Client: I have a 92-residue minibinder directed at a YokE-like PH domain-containing protein from Coriobacteriaceae.

Target sequence: MEEKPIFIAPTAQPGEVRLYGNRIEIDRRGLIGTYTRTVYLWNVAFLGYSGGKGLDIVAPNHTSTGLELKRKDDARALVDRLNELIGR

Starting design: SEEEEDKDIDDFFRENFGVEDPEDLRRARLIIKDLLEMDARGEQYGHEDVERLARKHGMEDVFDRIAREKRMTREQIDAGVLHRAIKLAKKR

Predicted starting complex, target first:
């Protein structure tokens, strides 16, 4: 059975963000190829957003994973869904 | 520019903590600006400094409200404030 994301949207660079019940997967480009960064929702202390295409997923030790979506509406939607999942 | 920085801080507190009152936003700017000054001096800063600065600028009740309404601990609020200050410091 394939796990289906709750939310999926294209990132500003070629790739996508995929939200699941317990994690976020973000496609990234390195020097040689692509890889996927995973952030588990229980490790999110703060979700930073200021109204644009970008958001930051902040861990308890203040380190963050930055994410820029292709569309502003998708960034807003992702923030809303994440806040629902983490109870905020 | 200073105007862009102030808007950035206001937008951050409004969007992430629901702070709408202009006086509370002004106090939030003072907290961030003090952290930026500590960063400029090469000082280490953390959640204790955010808590001290919230007290200094009269934001303790606002932080309590945020914690209650957004279902956050004070440490999670501090993490957001620290993250924003660090990000702005790198822009300077």
């Amino acid at each position: 059975m394939e796990e289906k994301p709750i939310f999926i949207a294209p990132t500003a660079q070629p790739g996508e963000v995929r939200l699941y019940g317990n994690r976020i997967e973000i496609d990234r480009r390195g020097l040689i190829g692509t890889y996927t960064r995973t952030v588990y929702l229980w490790n999110v202390a703060f979700l930073g957003y200021s109204g644009g295409k970008g958001l930051d997923i902040v861990a308890p030790n203040h380190t963050s994973t930055g994410l820029e979506l292709k569309r502003k509406d998708d960034a807003r939607a992702l923030v809303d869904r994440l806040n629902e999942l983490i109870g905020r | 520019s200073e105007e862009e920085e102030d808007k950035d801080i206001d937008d951050f507190f409004r969007e992430n903590f629901g702070v709408e009152d202009p006086e509370d936003l002004r106090r939030a700017r003072l907290i961030i600006k003090d952290l930026l000054e500590m960063d400029a001096r090469g000082e280490q800063y953390g959640h204790e400094d955010v808590e001290r600065l919230a007290r200094k600028h009269g934001m303790e009740d606002v932080f309590d409200r945020i914690a209650r309404e957004k279902r956050m601990t004070r440490e999670q609020i501090d993490a957001g404030v620290l993250h924003r200050a660090i990000k702005l410091a790198k822009k300077r």

How does it sit?

Consultant: Structures and outcomes here are all computed; no binder has been made or tested. The design lays helices 1 and 5 against the target's strands. Binder F12, N16, F17 and M72 gather around target F46, and N16 hydrogen-bonds to the backbone of target Y49. Binder E15 forms a salt bridge with target R76. From helix 5, H83 and K87 engage target D56, while L82 rests on target H62.

Client: What does A79E/H83N do in the first trial?

Consultant: It ranks far below the parent sequence, meaning the best design so far, and has no reliable binding pose. In the parent, binder A79 grazes target A45, V58 and H62, while H83 hydrogen-bonds to target D56. Glutamate may put charge on a partly nonpolar patch, and asparagine may fall short of D56, but the two effects cannot be separated.

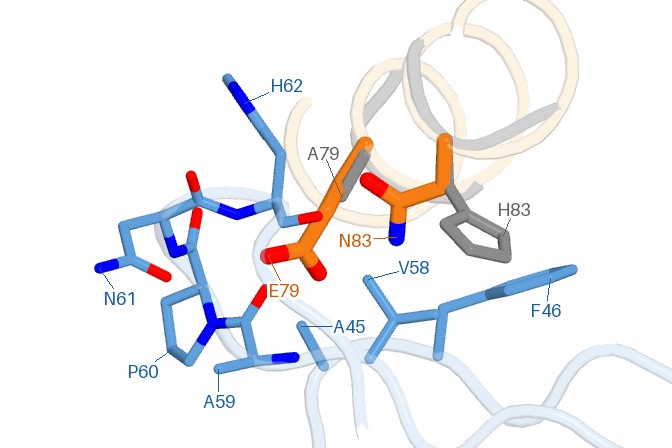
A79E/H83N overlaid on the parent pose near target A45, V58 and H62, with old side chains gray, new ones orange and target residues blue. Dashes in these pictures mark polar contacts in a single prediction; the text goes by what most predictions agree on, which may be fewer bonds.

Client: And N16T/Q44K/A79Y?

Consultant: The modelled interaction gets much weaker, with no dependable pose. Threonine shortens and branches the side chain that meets target F46, G48 and Y49, and tyrosine adds bulk beside target H62. Binder Q44, in a loop, has no lasting contact to lose. Which replacement is responsible remains open.

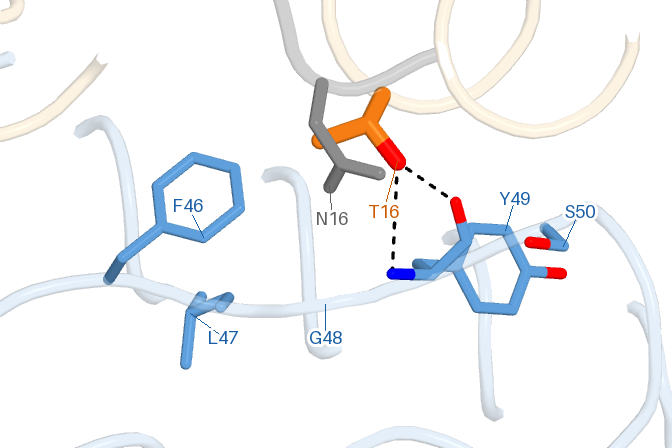
N16T beside target F46, G48 and Y49.

Client: How does D8E/R71H fare?

Consultant: It is predicted to be very harmful, leaving the binder's placement uncertain. Binder D8 in helix 1 has no persistent target contact, and loop residue R71 only brushes target G87 and R88. These contacts do not explain the drop.

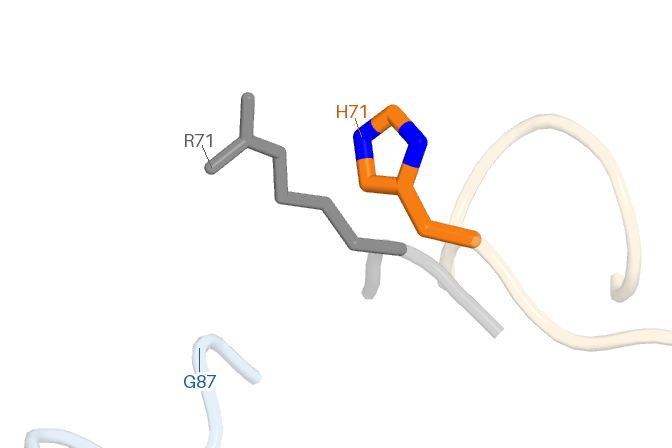
R71H near target G87.

Client: What about E15K/K70Q/K87R?

Consultant: This is expected to be a much weaker binder, without a settled pose. E15K turns a salt-bridge partner of target R76 into a like charge, a plausible penalty. K70Q removes a charge from helix 4 near the target's C-terminus, and K87R keeps the charge facing target D56 but changes its shape.

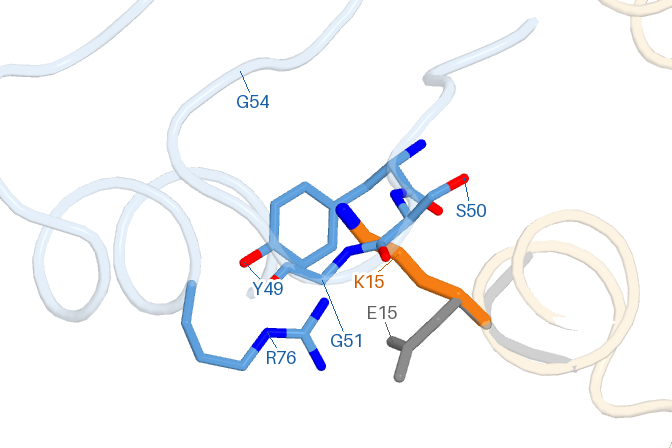
E15K overlaid on the parent pose near target S50 and R76.

Client: The next trial is R71G/Q76R/H83Y.

Consultant: It ranks lower, and no clear pose emerges. Glycine may loosen the binder loop, and arginine puts a long cation where Q76 lies against target A45. Tyrosine may be too large to reproduce the fit of binder H83 against target D56 and V58.

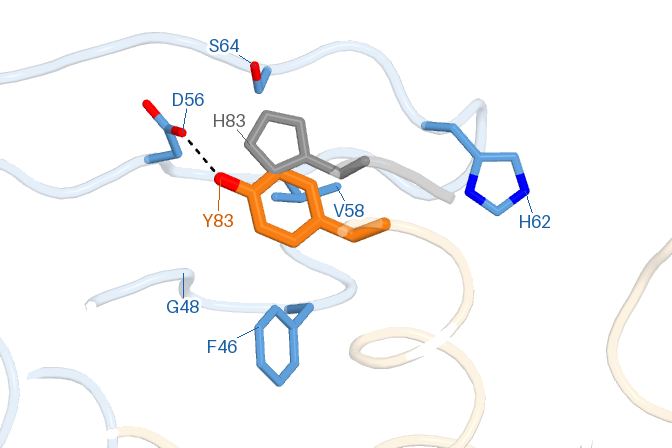
H83Y beside target D56, V58 and H62.

Client: What happens with D11N/R71H?

Consultant: The modelled interaction gets weaker and the docking becomes uncertain. Binder D11 only skims target S50, as R71 does the target's C-terminus. Both replacements remove a charge at the rim, but such slight contacts offer no clear explanation.

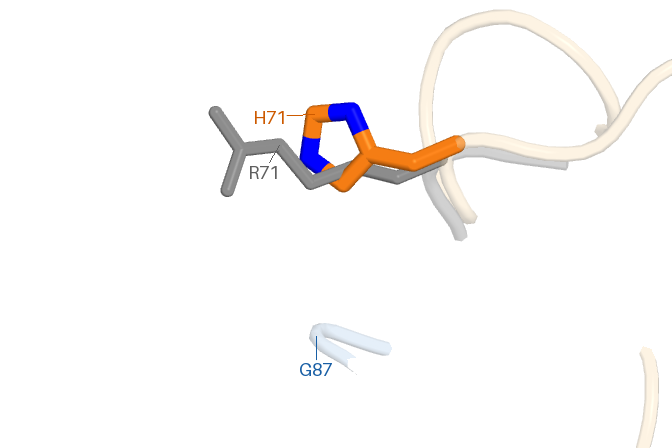
R71H next to target G87.

Client: And N16Q/M72Q?

Consultant: That pair ranks far lower and cannot be placed reliably. An extra methylene at binder position 16 could displace the amide that bonds to the backbone of target Y49. M72Q makes a side chain lying on target F46 and R88 more polar, which may suit the phenyl ring poorly.

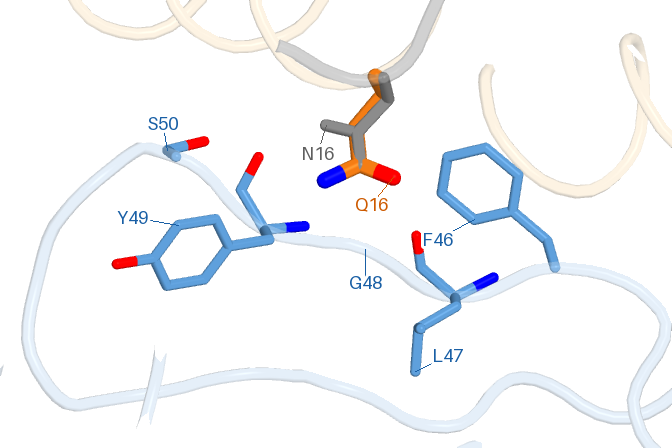
N16Q overlaid on the parent pose near target F46, G48 and Y49.

Client: What comes of D8H/F17K/G80D?

Consultant: It is predicted to be very harmful, with no convincing pose. In the parent, binder F17 leans on target F46 and G80 lies just within its reach. The replacements would flank that ring with charges, which are probably costly to shield from water. D8H alters a position with no regular contact.

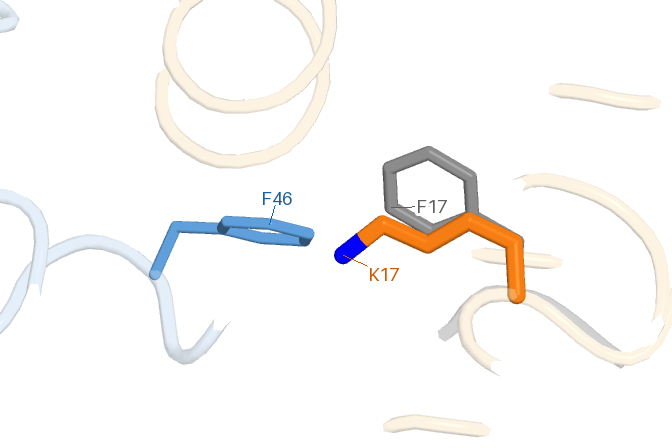
F17K overlaid on the parent pose beside target F46.

Client: How about M72E/H83Y/K87R?

Consultant: A much weaker binder is expected, and its pose is unresolved. Glutamate replaces the methionine covering target F46, while both binder partners of target D56 change shape. Either disturbance could account for the loss.

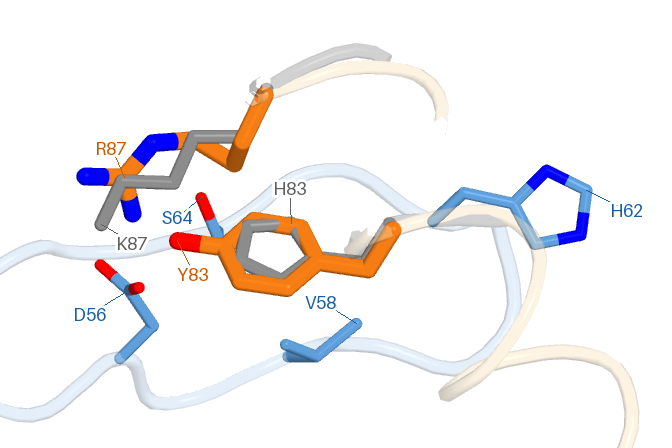
H83Y/K87R overlaid on the parent pose near target D56 and V58.

Client: And the trial with F12Y/N16E/H83Y?

Consultant: It ranks far lower, again without a trustworthy pose. F12Y adds a hydroxyl near target F46, and H83Y changes a partner of target D56. Unlike asparagine, charged glutamate cannot donate a side-chain hydrogen bond, so it may be a poor match for the backbone around target Y49.

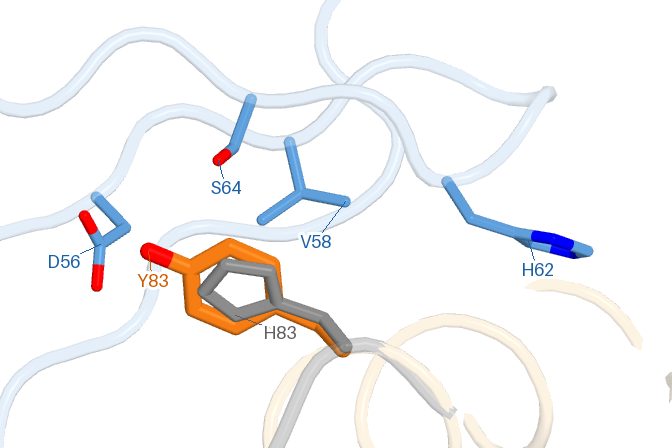
H83Y overlaid on the parent pose near target D56, V58 and S64.

Client: What does D11H/R71Y/M72D do?

Consultant: The modelled interaction gets far weaker, and no pose stands out. Binder D11 and R71 make only glancing contacts, whereas M72 lies on target F46 and R88. A short, charged aspartate probably cannot supply that nonpolar surface, though its effect is not isolated.

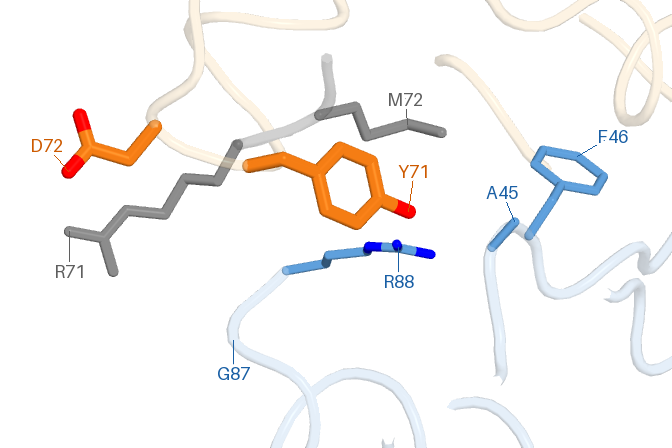
R71Y/M72D overlaid on the parent pose near target F46, G87 and R88.

Client: What about E15F/N16T/Q76D?

Consultant: It ranks higher and becomes the parent sequence. Binder F15 gives up the salt bridge but spreads across target Y49, S50, G51 and R76, suggesting that a broad ring suits this loop. T16 keeps the hydrogen bond to the target Y49 backbone and still touches F46 and G48. Binder D76 trades contact with target A45 for F46 and a hydrogen bond to H62.

Elsewhere, binder D11 settles on target S50, and K70 gains packing and a backbone hydrogen bond with target R88. Binder F12 and F17 lose their packing on target F46, as M72 does on R88. The gain belongs to the three replacements together.

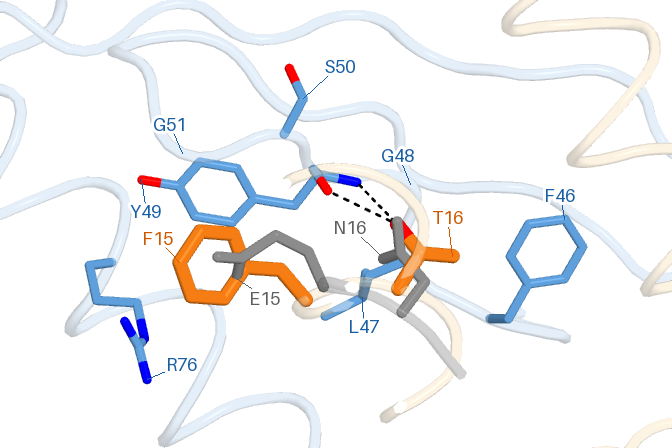
E15F/N16T beside target F46, Y49, S50, G51 and R76.

Client: From that parent, how does F12I/D76H/H83Y fare?

Consultant: It is predicted to be very harmful, with no reliable placement. Binder F12 now only grazes the target, but D76 and H83 hydrogen-bond to target H62 and D56, respectively. Larger rings at those two positions may disrupt both bonds.

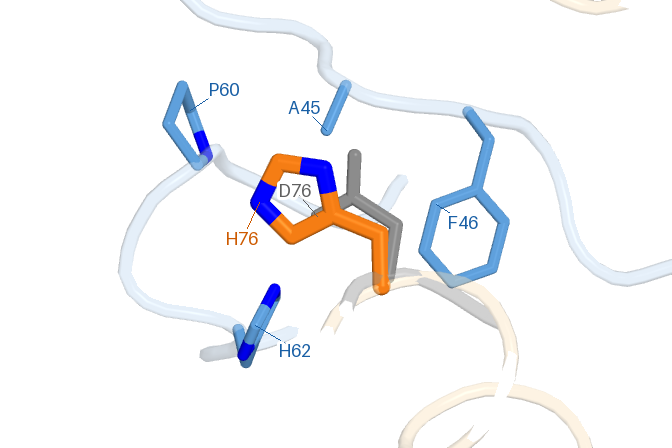
D76H overlaid on the parent pose near target F46 and H62.

Client: And D8E/T16F/D76V?

Consultant: This ranks far lower and lacks a clear pose. Phenylalanine removes the binder T16 hydroxyl and may crowd the target backbone at G48 and Y49. Valine cannot make the side-chain hydrogen bond to target H62. D8E lengthens a residue that only brushes target S50.

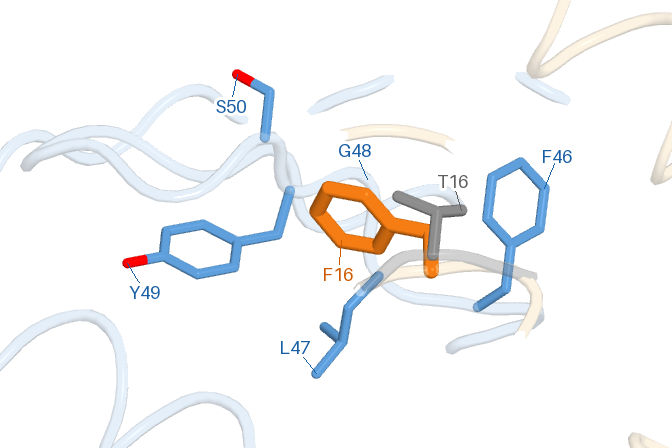
T16F overlaid on the parent pose near target F46, G48 and Y49.

Client: What happens with Q44K/A79Y/R84H?

Consultant: The modelled interaction gets much stronger, making this the new parent sequence. Where binder A79 rests on target H62 alone, Y79 covers V58 and H62 and hydrogen-bonds to S64 and the H62 backbone. A ring tipped with a hydroxyl seems well suited to that mixed surface. Binder K44 stays out of steady contact, and R84H reduces a hydrogen bond with target S50 to a light touch.

Tyrosine is thus the likeliest contributor, although no trial isolates it. T16, K44 and Y79 also occur together in the second trial, which ranks far lower, so the surrounding sequence evidently matters.

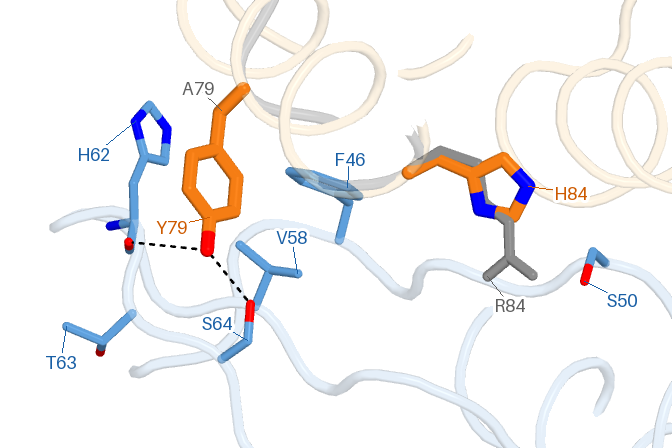
A79Y/R84H with target S50, V58, H62 and S64.

Client: How about F15Y/E75Q/K87G?

Consultant: It is predicted to be harmless, ranking about level, and the parent sequence stays. Binder Y15 keeps the phenylalanine's contacts and adds a hydrogen bond to target R76. Binder position 75 skims target H62 either way, while K87G removes the salt bridge to target D56. A gain and a loss may cancel, or neither may matter much.

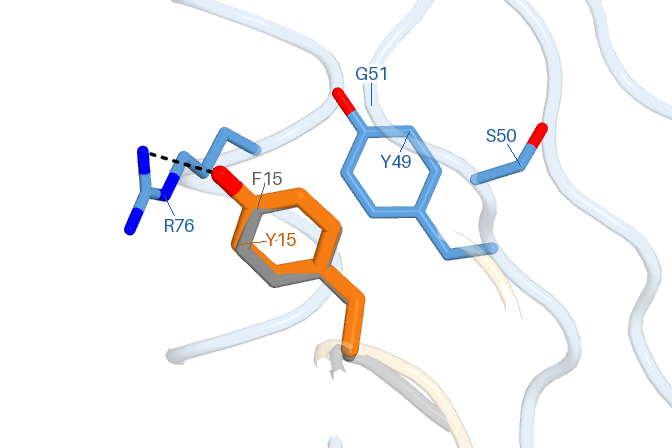
F15Y beside target Y49, S50, G51 and R76.

Client: And E69R/D78V?

Consultant: This is expected to be a stronger binder, and both replacements are carried forward. Neither position, in binder helices 4 and 5, has a lasting target contact before or after, and binder K70 loses its backbone hydrogen bond with target R88. The contacts do not explain the gain; reduced negative charge or steadier helices are only possibilities.

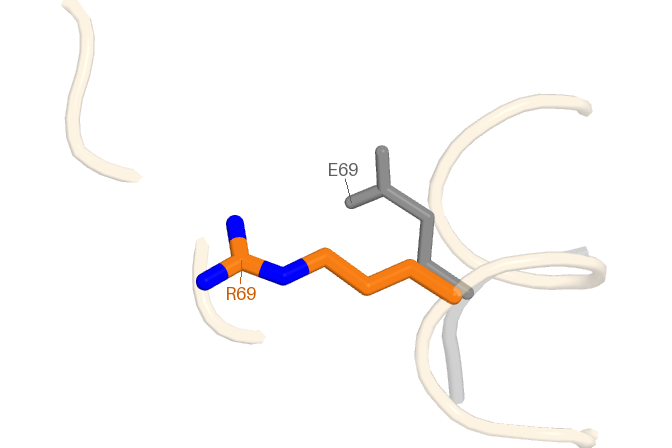
E69R, with no target residue close enough to be drawn.

Client: How does D8Y/D76W turn out?

Consultant: It is predicted to be very harmful, and no dependable pose remains. In the parent sequence, binder D8 now hydrogen-bonds to target S50, while binder D76 lies against target F46 and hydrogen-bonds to H62. Both replacements swap a short acid for a large aromatic side chain, which may break those bonds, and tryptophan may also crowd the space beside target F46 and H62.

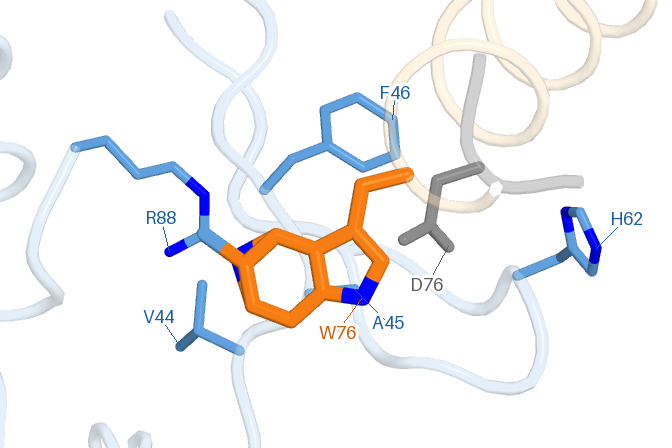
D76W near target A45, F46 and H62.

Client: What does D8E/T16S/R71P do?

Consultant: It ranks far lower, so the parent sequence is kept. D8E reduces a hydrogen bond with target S50 to a graze. Binder S16 bonds to the backbone of target L47 and Y49 but loses threonine's packing on F46 and G48, probably for want of the methyl group. Binder P71, like the arginine, touches the target only lightly and may constrain its loop. Binder F17 and M72 regain contact with target F46 and R88, respectively, without rescuing the design.

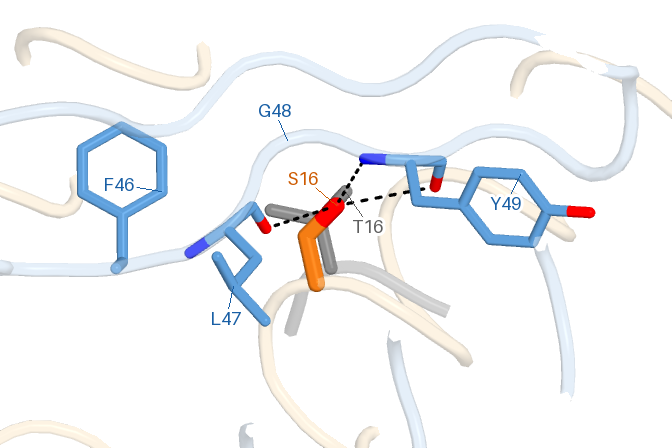
T16S beside target F46, L47, G48 and Y49.

Client: Which design is best overall?

Consultant: The one carrying E15F/N16T/Q44K/E69R/Q76D/D78V/A79Y/R84H. It ranks far higher than the start, and its interface is predicted with confidence.

Final design: SEEEEDKDIDDFFRFTFGVEDPEDLRRARLIIKDLLEMDARGEKYGHEDVERLARKHGMEDVFDRIARRKRMTREDIVYGVLHHAIKLAKKR

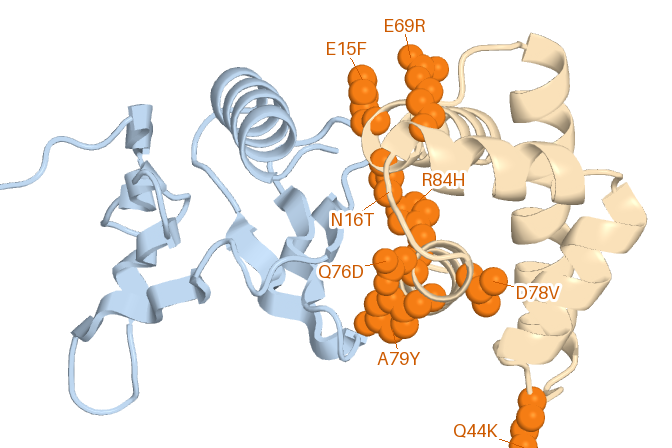
The final complex, with the target pale blue, the binder pale orange and side chains that differ from the start as orange spheres.

Client: So what does this target want from a binder?

Consultant: The predictions favor covering target F46, here with binder T16, M72, D76 and Y79, and anchoring both sides of it. In helix 1, that means an aromatic ring at position 15 against the target's Y49 to G51 loop, and a compact residue at 16 that both packs and bonds to the backbone. In helix 5, it means a short hydrogen-bonding side chain at 76 and tyrosine at 79, both engaging target H62.

At the rim, binder D8, D11 and F12 meet target S50, and K70 meets target R88. Binder K87 pairs with target D56, though that bridge appears dispensable in one combination.

The predictions disfavor designs with bulky residues at binder positions 16 or 76, lysine at 15 or 17, polar replacements for M72, or changes to D8, R71 or H83. All of these come from combined replacements, so they are cautions rather than rules for single residues.